The surface covered by this binder was a mostly helical stretch of a DUF2089 domain-containing protein from Pediococcus. Methionine, valine, isoleucine and leucine side chains formed a greasy patch there, with lysine and several acidic residues around its edges.

The target sequence: MEKWISNLSDEELAFIKVFILSSGSLKKMARYYDVSYPTIRTKTDQLIKKIKRLDDNENKKGFKEQIMNLVIEDEISLQAAEKILALREEELKK

The starting design, an 83-residue minibinder that laid two helices across that surface: SNVSPAMRGLSPGERRARRKILRQDLIELRAALRIVRQASKDLHDKVEEAGGASEAQERKLKRYAGIEAFILAQIGAIKAELA

Folding the sequences together gives this model.
Amino acid sequence: MEKWISNLSDEELAFIKVFILSSGSLKKMARYYDVSYPTIRTKTDQLIKKIKRLDDNENKKGFKEQIMNLVIEDEISLQAAEKILALREEELKK
Amino acid sequence: SNVSPAMRGLSPGERRARRKILRQDLIELRAALRIVRQASKDLHDKVEEAGGASEAQERKLKRYAGIEAFILAQIGAIKAELA
Repeated sequence: MEKWISNLSDEELAFIKVFILSSGSLKKMARYYDVSYPTIRTKTDQLIKKIKRLDDNENKKGFKEQIMNLVIEDEISLQAAEKILALREEELKK
Repeated sequence: SNVSPAMRGLSPGERRARRKILRQDLIELRAALRIVRQASKDLHDKVEEAGGASEAQERKLKRYAGIEAFILAQIGAIKAELA
């Protein structure tokens, strides 16, 4: 299963199913969910942004994995990798 | 009660976010560990087939051992922080 799919809630997956079954009609989706068109538009835009973020993360190996792979391939030294990982750690504490 | 020193002063939400990052780091480091162990094994098998290691192969085996040790130390530090 694709990682972006597994990181969506059951409610979000159901929303996608209804979107496809509605042939992409947000008007039909507003009727199905008994909400306003702007509400469905907002939910759709939010879900699109979330899927793009998750899909981008899936297409990239994790940061530490990538750095260590560069060390294994002798592209950078272990000392350089240690410094890079330490700098990232400091940034994450902010 | 058993909050690691690195997590003291963090809100409950900040501690949850930190733990999530650390768990992802473990996944990534374990993936890198598998790669370096396989590379080391493949080279060791080549050396055995050839009946000995060149000077360059010896240096590479030592480099892989150093990388493995570094990854294991990182994993250990993360596990200690999560404890």

Each step made one or more replacements in the incumbent, the best design up to that point, and was judged against it. However plausible they may look, all the structures and binding effects described here were computed, not measured.

In the first step, I67M with F70H appeared to impair predicted binding severely. Both positions lay on the binder's second helix, where I67 had rested against the target's V71 and I72, and F70 had nestled among its M68, L78, E82 and L85. The variant could not be placed on the target with confidence. A more flexible chain and a smaller, polar ring plausibly suited this oily patch less well, though their effects could not be separated.

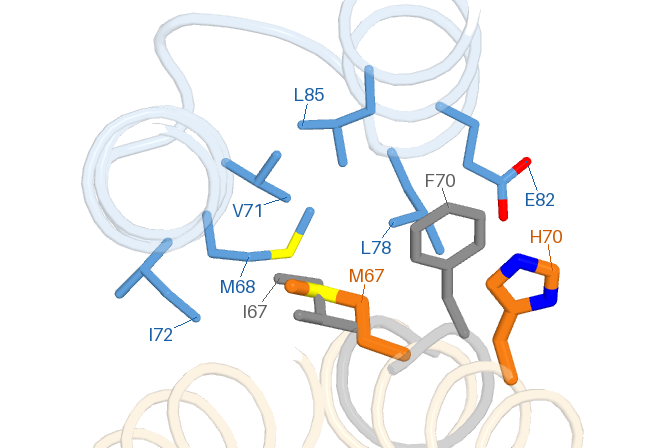
I67M and F70H beside target residues M68, V71, I72, L78, E82 and L85, with old side chains in gray, new ones in orange and the target's in blue. Throughout, dashed lines are the polar contacts of just the one model drawn; the description keeps to bonds found in a majority of the models.

N2E left the binder's modelled hold on the target about as it was. The position sat in a loop at the start of the binder, and neither asparagine nor glutamate made lasting contact, so the added charge presumably had little to act on. The replacement was not kept.

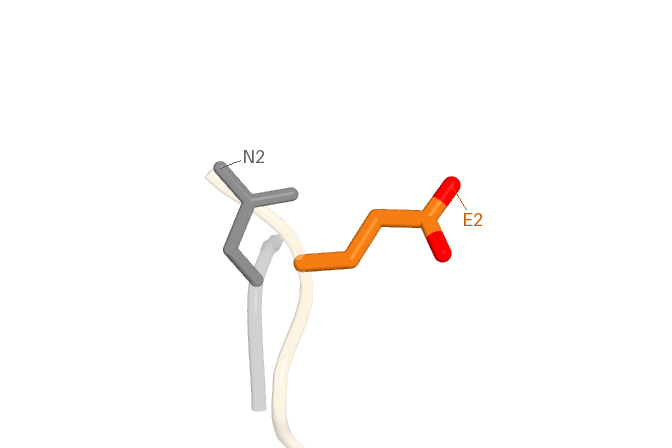
N2E, with no target residue near enough to be drawn.

Introduced together, I67W and F70W gave a predicted affinity that was badly compromised. The original packing against the target's hydrophobic patch gave way to an uncertain binding mode. Tryptophan is largely nonpolar but much bulkier than isoleucine and larger than phenylalanine, so two of them a helical turn apart may have been more than the space could take.

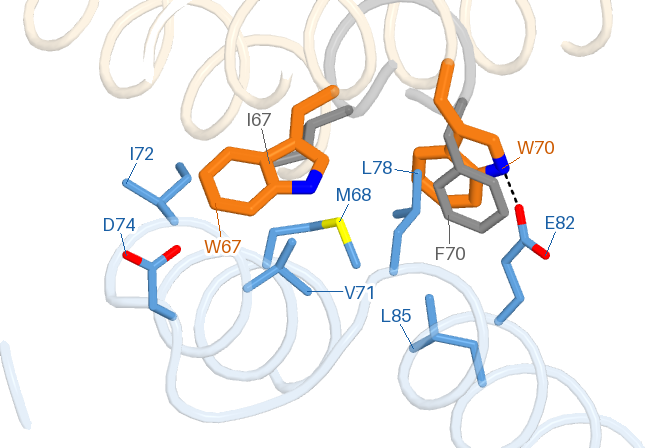
I67W and F70W with target residues M68, V71, I72, D74, L78, E82 and L85.

The I71Y variant's engagement with the target was predicted to fade sharply. I71, on the binder's second helix, had leaned on the target's M68, and with tyrosine no reliable complex emerged. A long aromatic side chain tipped with a hydroxyl probably fitted poorly where a compact hydrocarbon had met the methionine.

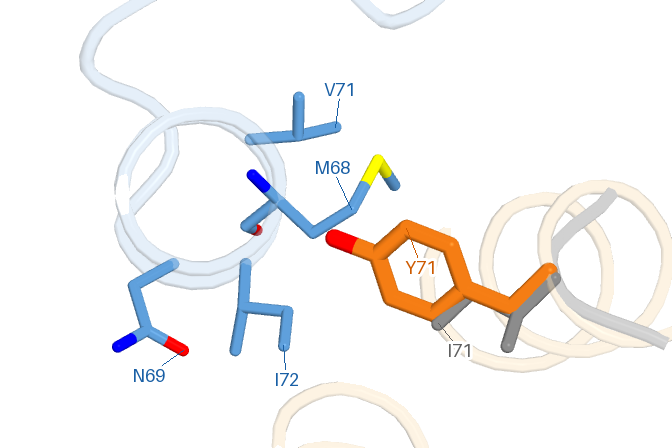
I71Y, overlaid on the incumbent's pose, with target residues M68, N69, V71 and I72.

R63F made the binder, by prediction, bind the target far worse. From the second helix, R63 had hydrogen-bonded to the backbone of the target's V71 and lain against its D74, forming a salt bridge. Phenylalanine can supply neither the charge nor the hydrogen bond, which may be why the variant had no well-defined position on the target.

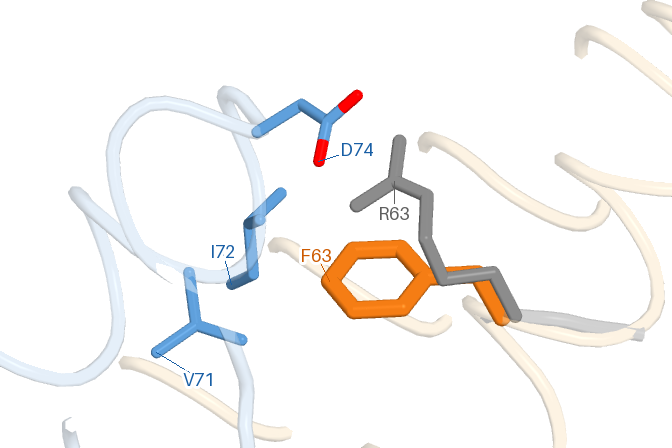
R63F, overlaid on the incumbent's pose, with target residues V71, I72 and D74.

In terms of computed binding, the D25S variant was impaired. D25, on the binder's first helix, had packed against the target's K64 and paired with its positive charge, while also sitting near the target's like-charged E89. The serine variant yielded no dependable structure of the complex, but losing the salt bridge seemingly cost more than easing the repulsion repaid.

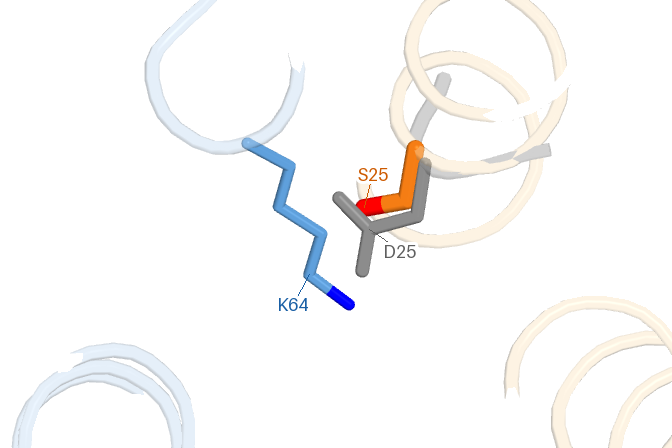
D25S beside the target's K64.

V36I appeared to impair binding in the prediction. The valine, on the first helix, had touched the target's I72, whereas the isoleucine variant could not be positioned with any certainty. Isoleucine adds only one carbon and keeps the same branched, nonpolar character, which hinted that this contact had little room to spare.

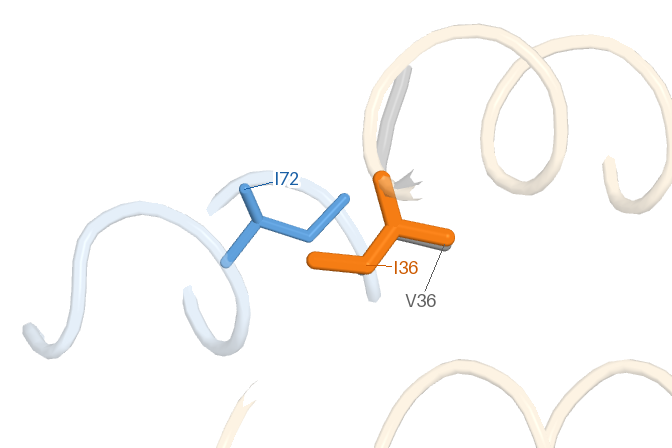
V36I beside the target's I72.

Q74M left the predicted hold looser than the incumbent's. The glutamine, on the second helix, had only grazed the target's K64, while methionine settled against the target's M68 and L85. Extra hydrophobic packing would ordinarily look helpful, so the contacts did not explain this result.

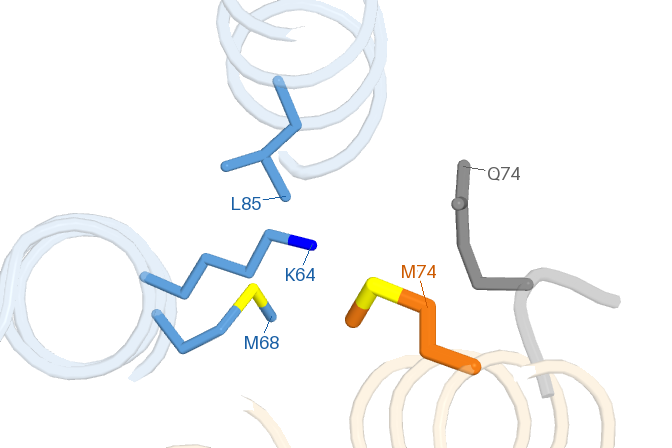
Q74M with target residues K64, M68 and L85.

Introduced into the first helix, A31T and A32Y gave a greatly reduced computed affinity. The binder's A31 had sat against the target's E65, and A32 against its M68; afterwards there was no convincing bound arrangement. Alanines let helices approach closely, and larger side chains could have wedged them apart, although the blame could not be assigned to either replacement.

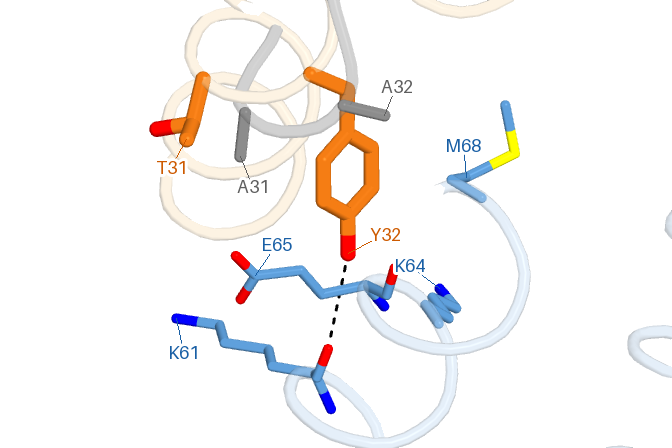
A31T and A32Y with target residues K61, K64, E65 and M68.

With V36R and F70I, modelled engagement fell steeply, and no trustworthy complex remained. One replacement put a long, charged side chain where valine had met the target's I72. The other removed the ring that had spanned the target's M68, L78, E82 and L85. A charge against a nonpolar surface, a shorter reach across the patch, or both could have been responsible.

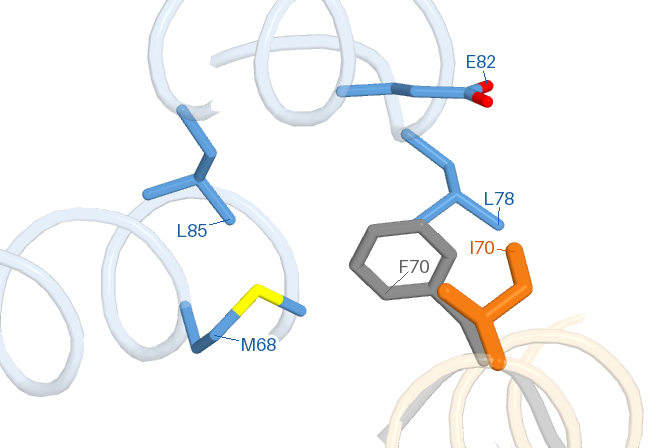
F70I, overlaid on the incumbent's pose, with target residues M68, L78, E82 and L85.

E28Q with R63D produced a binder expected to bind far worse. E28, on the first helix, had lain against the target's G62, K64 and E65 and hydrogen-bonded to the backbone of its F63, K64 and E65. Glutamine removed the charge there, while aspartate at binder position 63 would have faced the target's D74 with a like charge. The variant's placement was unresolved, and either change might have done the harm. The starting design remained the incumbent.

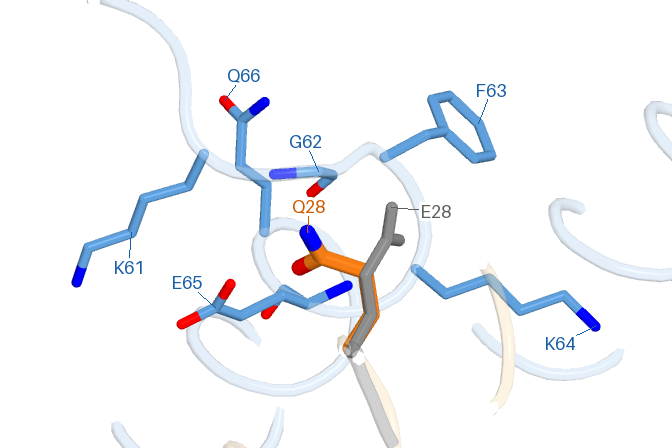
E28Q, overlaid on the incumbent's pose, with target residues K61 through Q66.

As for predicted binding, the E28D variant was greatly improved, and it became the incumbent. Aspartate, one carbon shorter, kept the packing against the target's G62, K64 and E65 and the hydrogen bonds to the backbone of F63 and K64. This was the start of a target helix, a place where exposed backbone NH groups generally welcome a carboxylate.

The local changes did not look like gains: the backbone bond to the target's E65 disappeared, and that residue's negative charge now lay close by. Elsewhere, however, the binder's I21 came to rest on the target's L92, and its D25 formed a salt bridge with the target's R88. The shorter side chain may have let the first helix seat better as a whole.

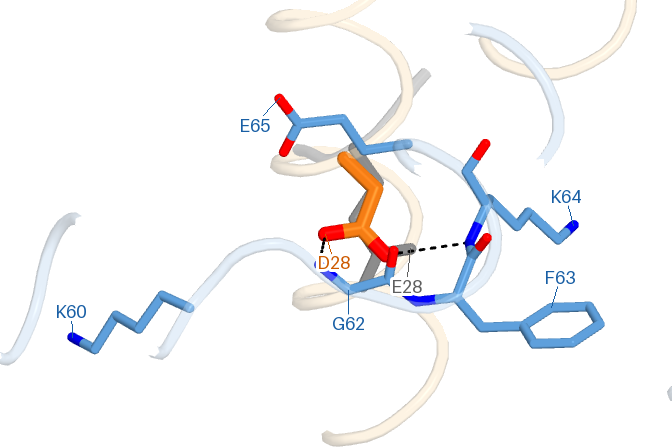
E28D with target residues K60, G62, F63, K64 and E65.

D28W with L29E appeared to impair computed binding drastically, leaving no credible fit to the target. Tryptophan took away the carboxylate that had bonded to the backbone of the target's F63 and K64, and glutamate replaced a neighbouring leucine that had lain along that same lysine. Any attraction between the new acid and the lysine was apparently too little to rescue the pair.

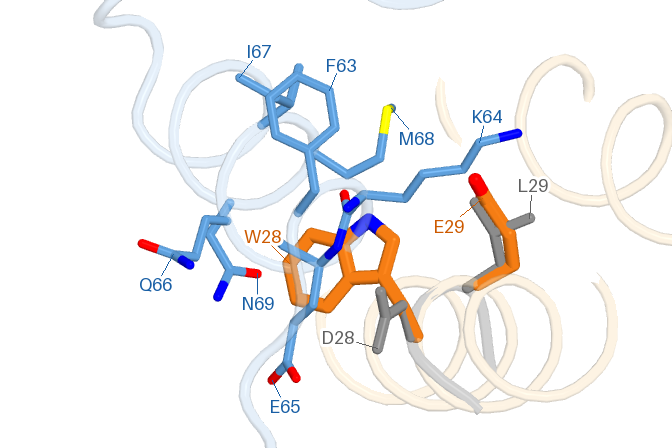
D28W and L29E, overlaid on the incumbent's pose, with target residues F63 through N69.

D28Y and R63S left the modelled hold far looser, with the binder's position in doubt. In the incumbent, D28 had gripped the start of the target helix, while R63 reached its far end, bonding to the backbone of the target's V71 and I72 and pairing with D74. Removing both charged groups probably released polar anchors on either side of the hydrophobic patch.

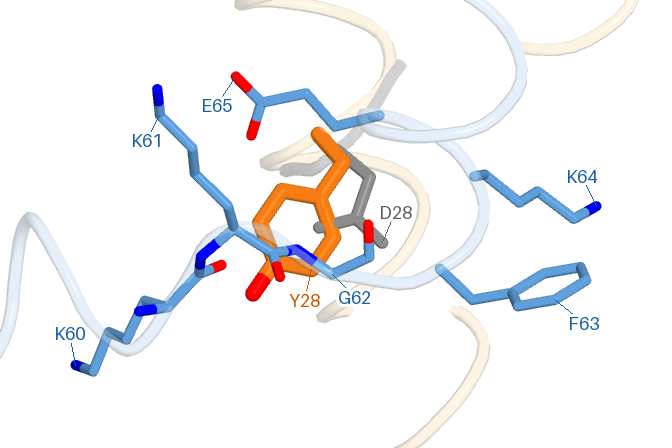
D28Y, overlaid on the incumbent's pose, with target residues K60 through E65.

Introduced together, A39R and G66R gave an improved predicted affinity, and both were carried forward alongside E28D. On the first helix, A39 had made no consistent contact, but arginine reached the target's I72 and formed a salt bridge with its E73. On the second helix, position 66 only brushed the target's L78, whether as glycine or arginine. The new contacts offered one explanation, and exchanging glycine for a better helix former offered another; this step could not distinguish them.

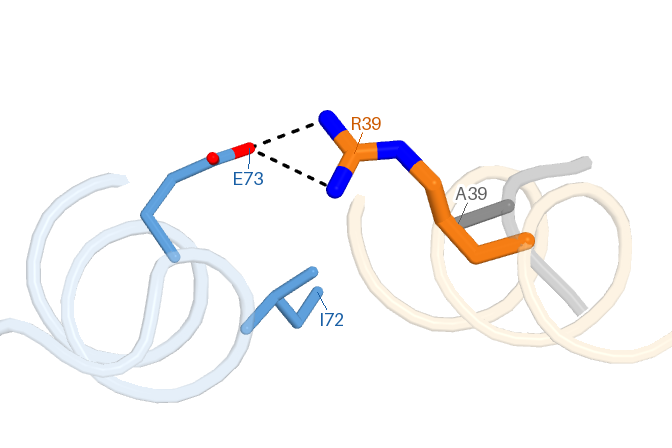
A39R beside target residues I72 and E73.

The G52E variant's engagement was predicted to remain about steady. This position, in the loop between the binder's helices, had no persistent contact with the target before or after, which probably explained the indifference. The incumbent kept its glycine.

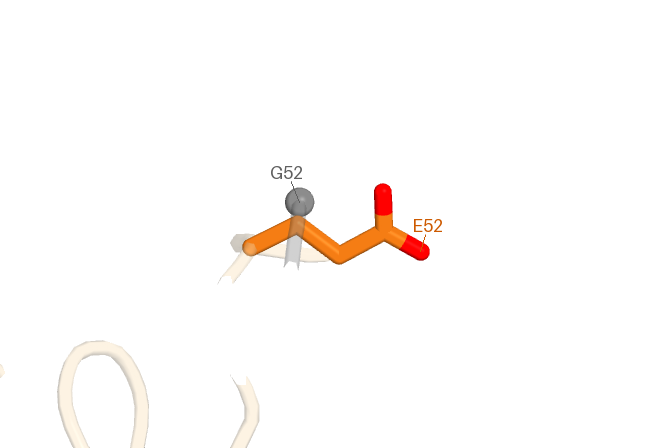
G52E, with no target residue close enough to be shown.

L29H with A31M made the design bind far worse in the modelling, and no clear complex was obtained. On the first helix, L29 had packed against the target's K64 and A31 against its E65. Histidine may have been a poor partner for the lysine's hydrocarbon stem, and methionine may have crowded the alanine's space. Both steps that enlarged A31 fared badly, but each included another replacement.

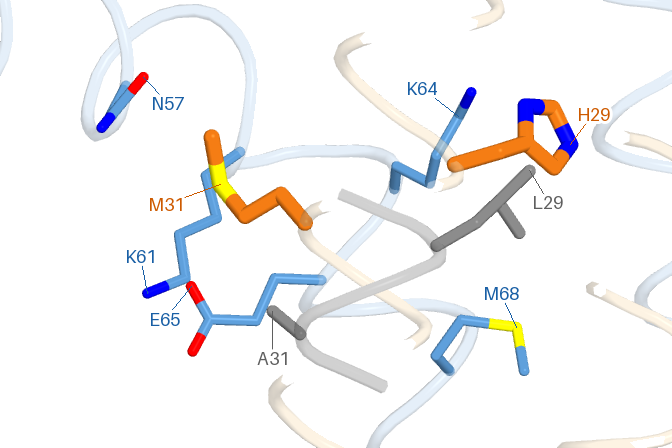
L29H and A31M with target residues N57, K61, K64, E65 and M68.

In predicted binding, the variant carrying D28Y alone was heavily impaired. It had no secure placement on the target even with the binder's R63 intact, so this replacement was damaging by itself. A bulky, neutral ring presumably could not tuck against the target's G62, K64 and E65 or accept backbone hydrogen bonds as the small carboxylate had.

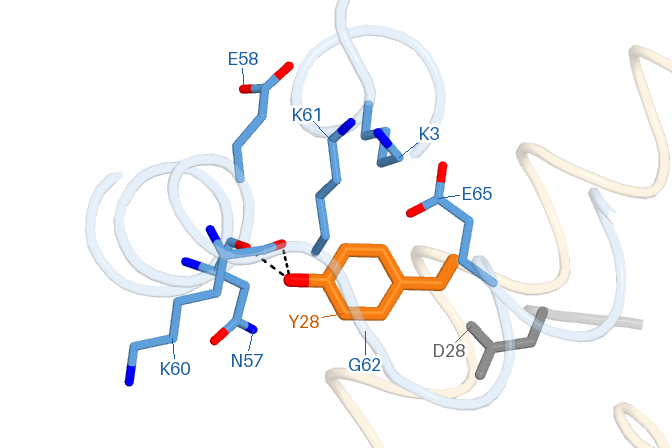
D28Y with target residues including K60, K61, G62 and E65.

R39N appeared to have essentially no effect on predicted binding, and the incumbent kept its arginine. Asparagine lost the salt bridge to the target's E73 and only skimmed its I72, so those contacts seemed dispensable. The earlier gain from A39R and G66R may therefore have owed something to binder position 66, although G66R was never tested alone.

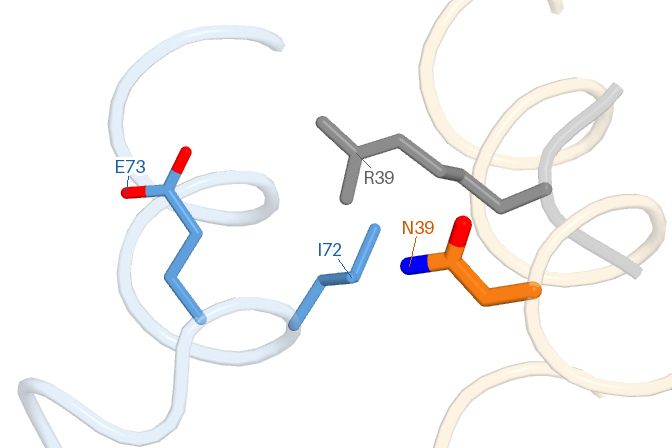
R39N beside target residues I72 and E73.

The best design overall carried E28D, A39R and G66R. It had a confidently modelled interface and was predicted to bind far better than the starting design.

Its sequence: SNVSPAMRGLSPGERRARRKILRQDLIDLRAALRIVRQRSKDLHDKVEEAGGASEAQERKLKRYARIEAFILAQIGAIKAELA

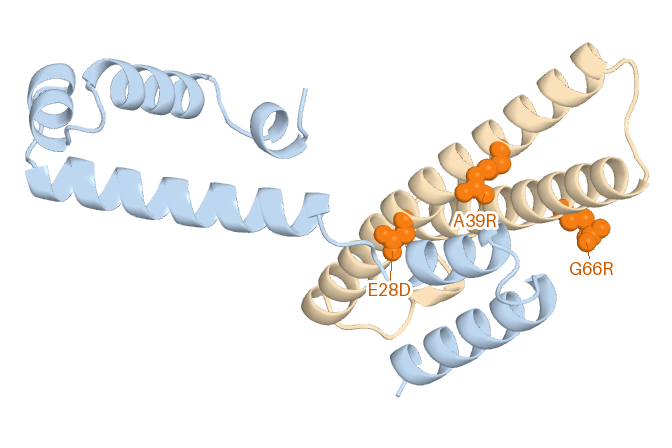
The whole final complex, with the target in pale blue, the binder in pale orange and the side chains from E28D, A39R and G66R as orange spheres.

For this target, the predictions favored a closely fitted nonpolar centre. The binder's F70 spread over the target's M68, L78, E82 and L85, its A32 and I71 met the target's M68, and its I35, V36 and I67 covered the target's I72, with I67 also reaching V71. Phenylalanine at 70, compact branched side chains around it, and alanines at 31 and 32 beat every alternative tried, though much of that evidence came from paired replacements.

Around that centre, the predictions favored well-placed charges on the binder. The clearest preference was for a short acid, aspartate, at 28, against the backbone of the target's F63 and K64. Aspartate at 25 suited the target's K64, and arginine at 63 suited its D74 and the nearby backbone. The binder's R18, I21 and L29 added contacts with the target's E89, L92 and K64, respectively, but were not tested individually. Arginines at 39 and 66 helped as a pair, with asparagine serving about as well at 39, while glutamate at loop position 2 or 52 made little difference.

The changes the predictions disfavored were extra bulk in the centre, even a single carbon at binder position 36, polar or charged groups against the greasy patch, methionine at 74, an aromatic ring at 28, and loss of the charge at 25 or 63.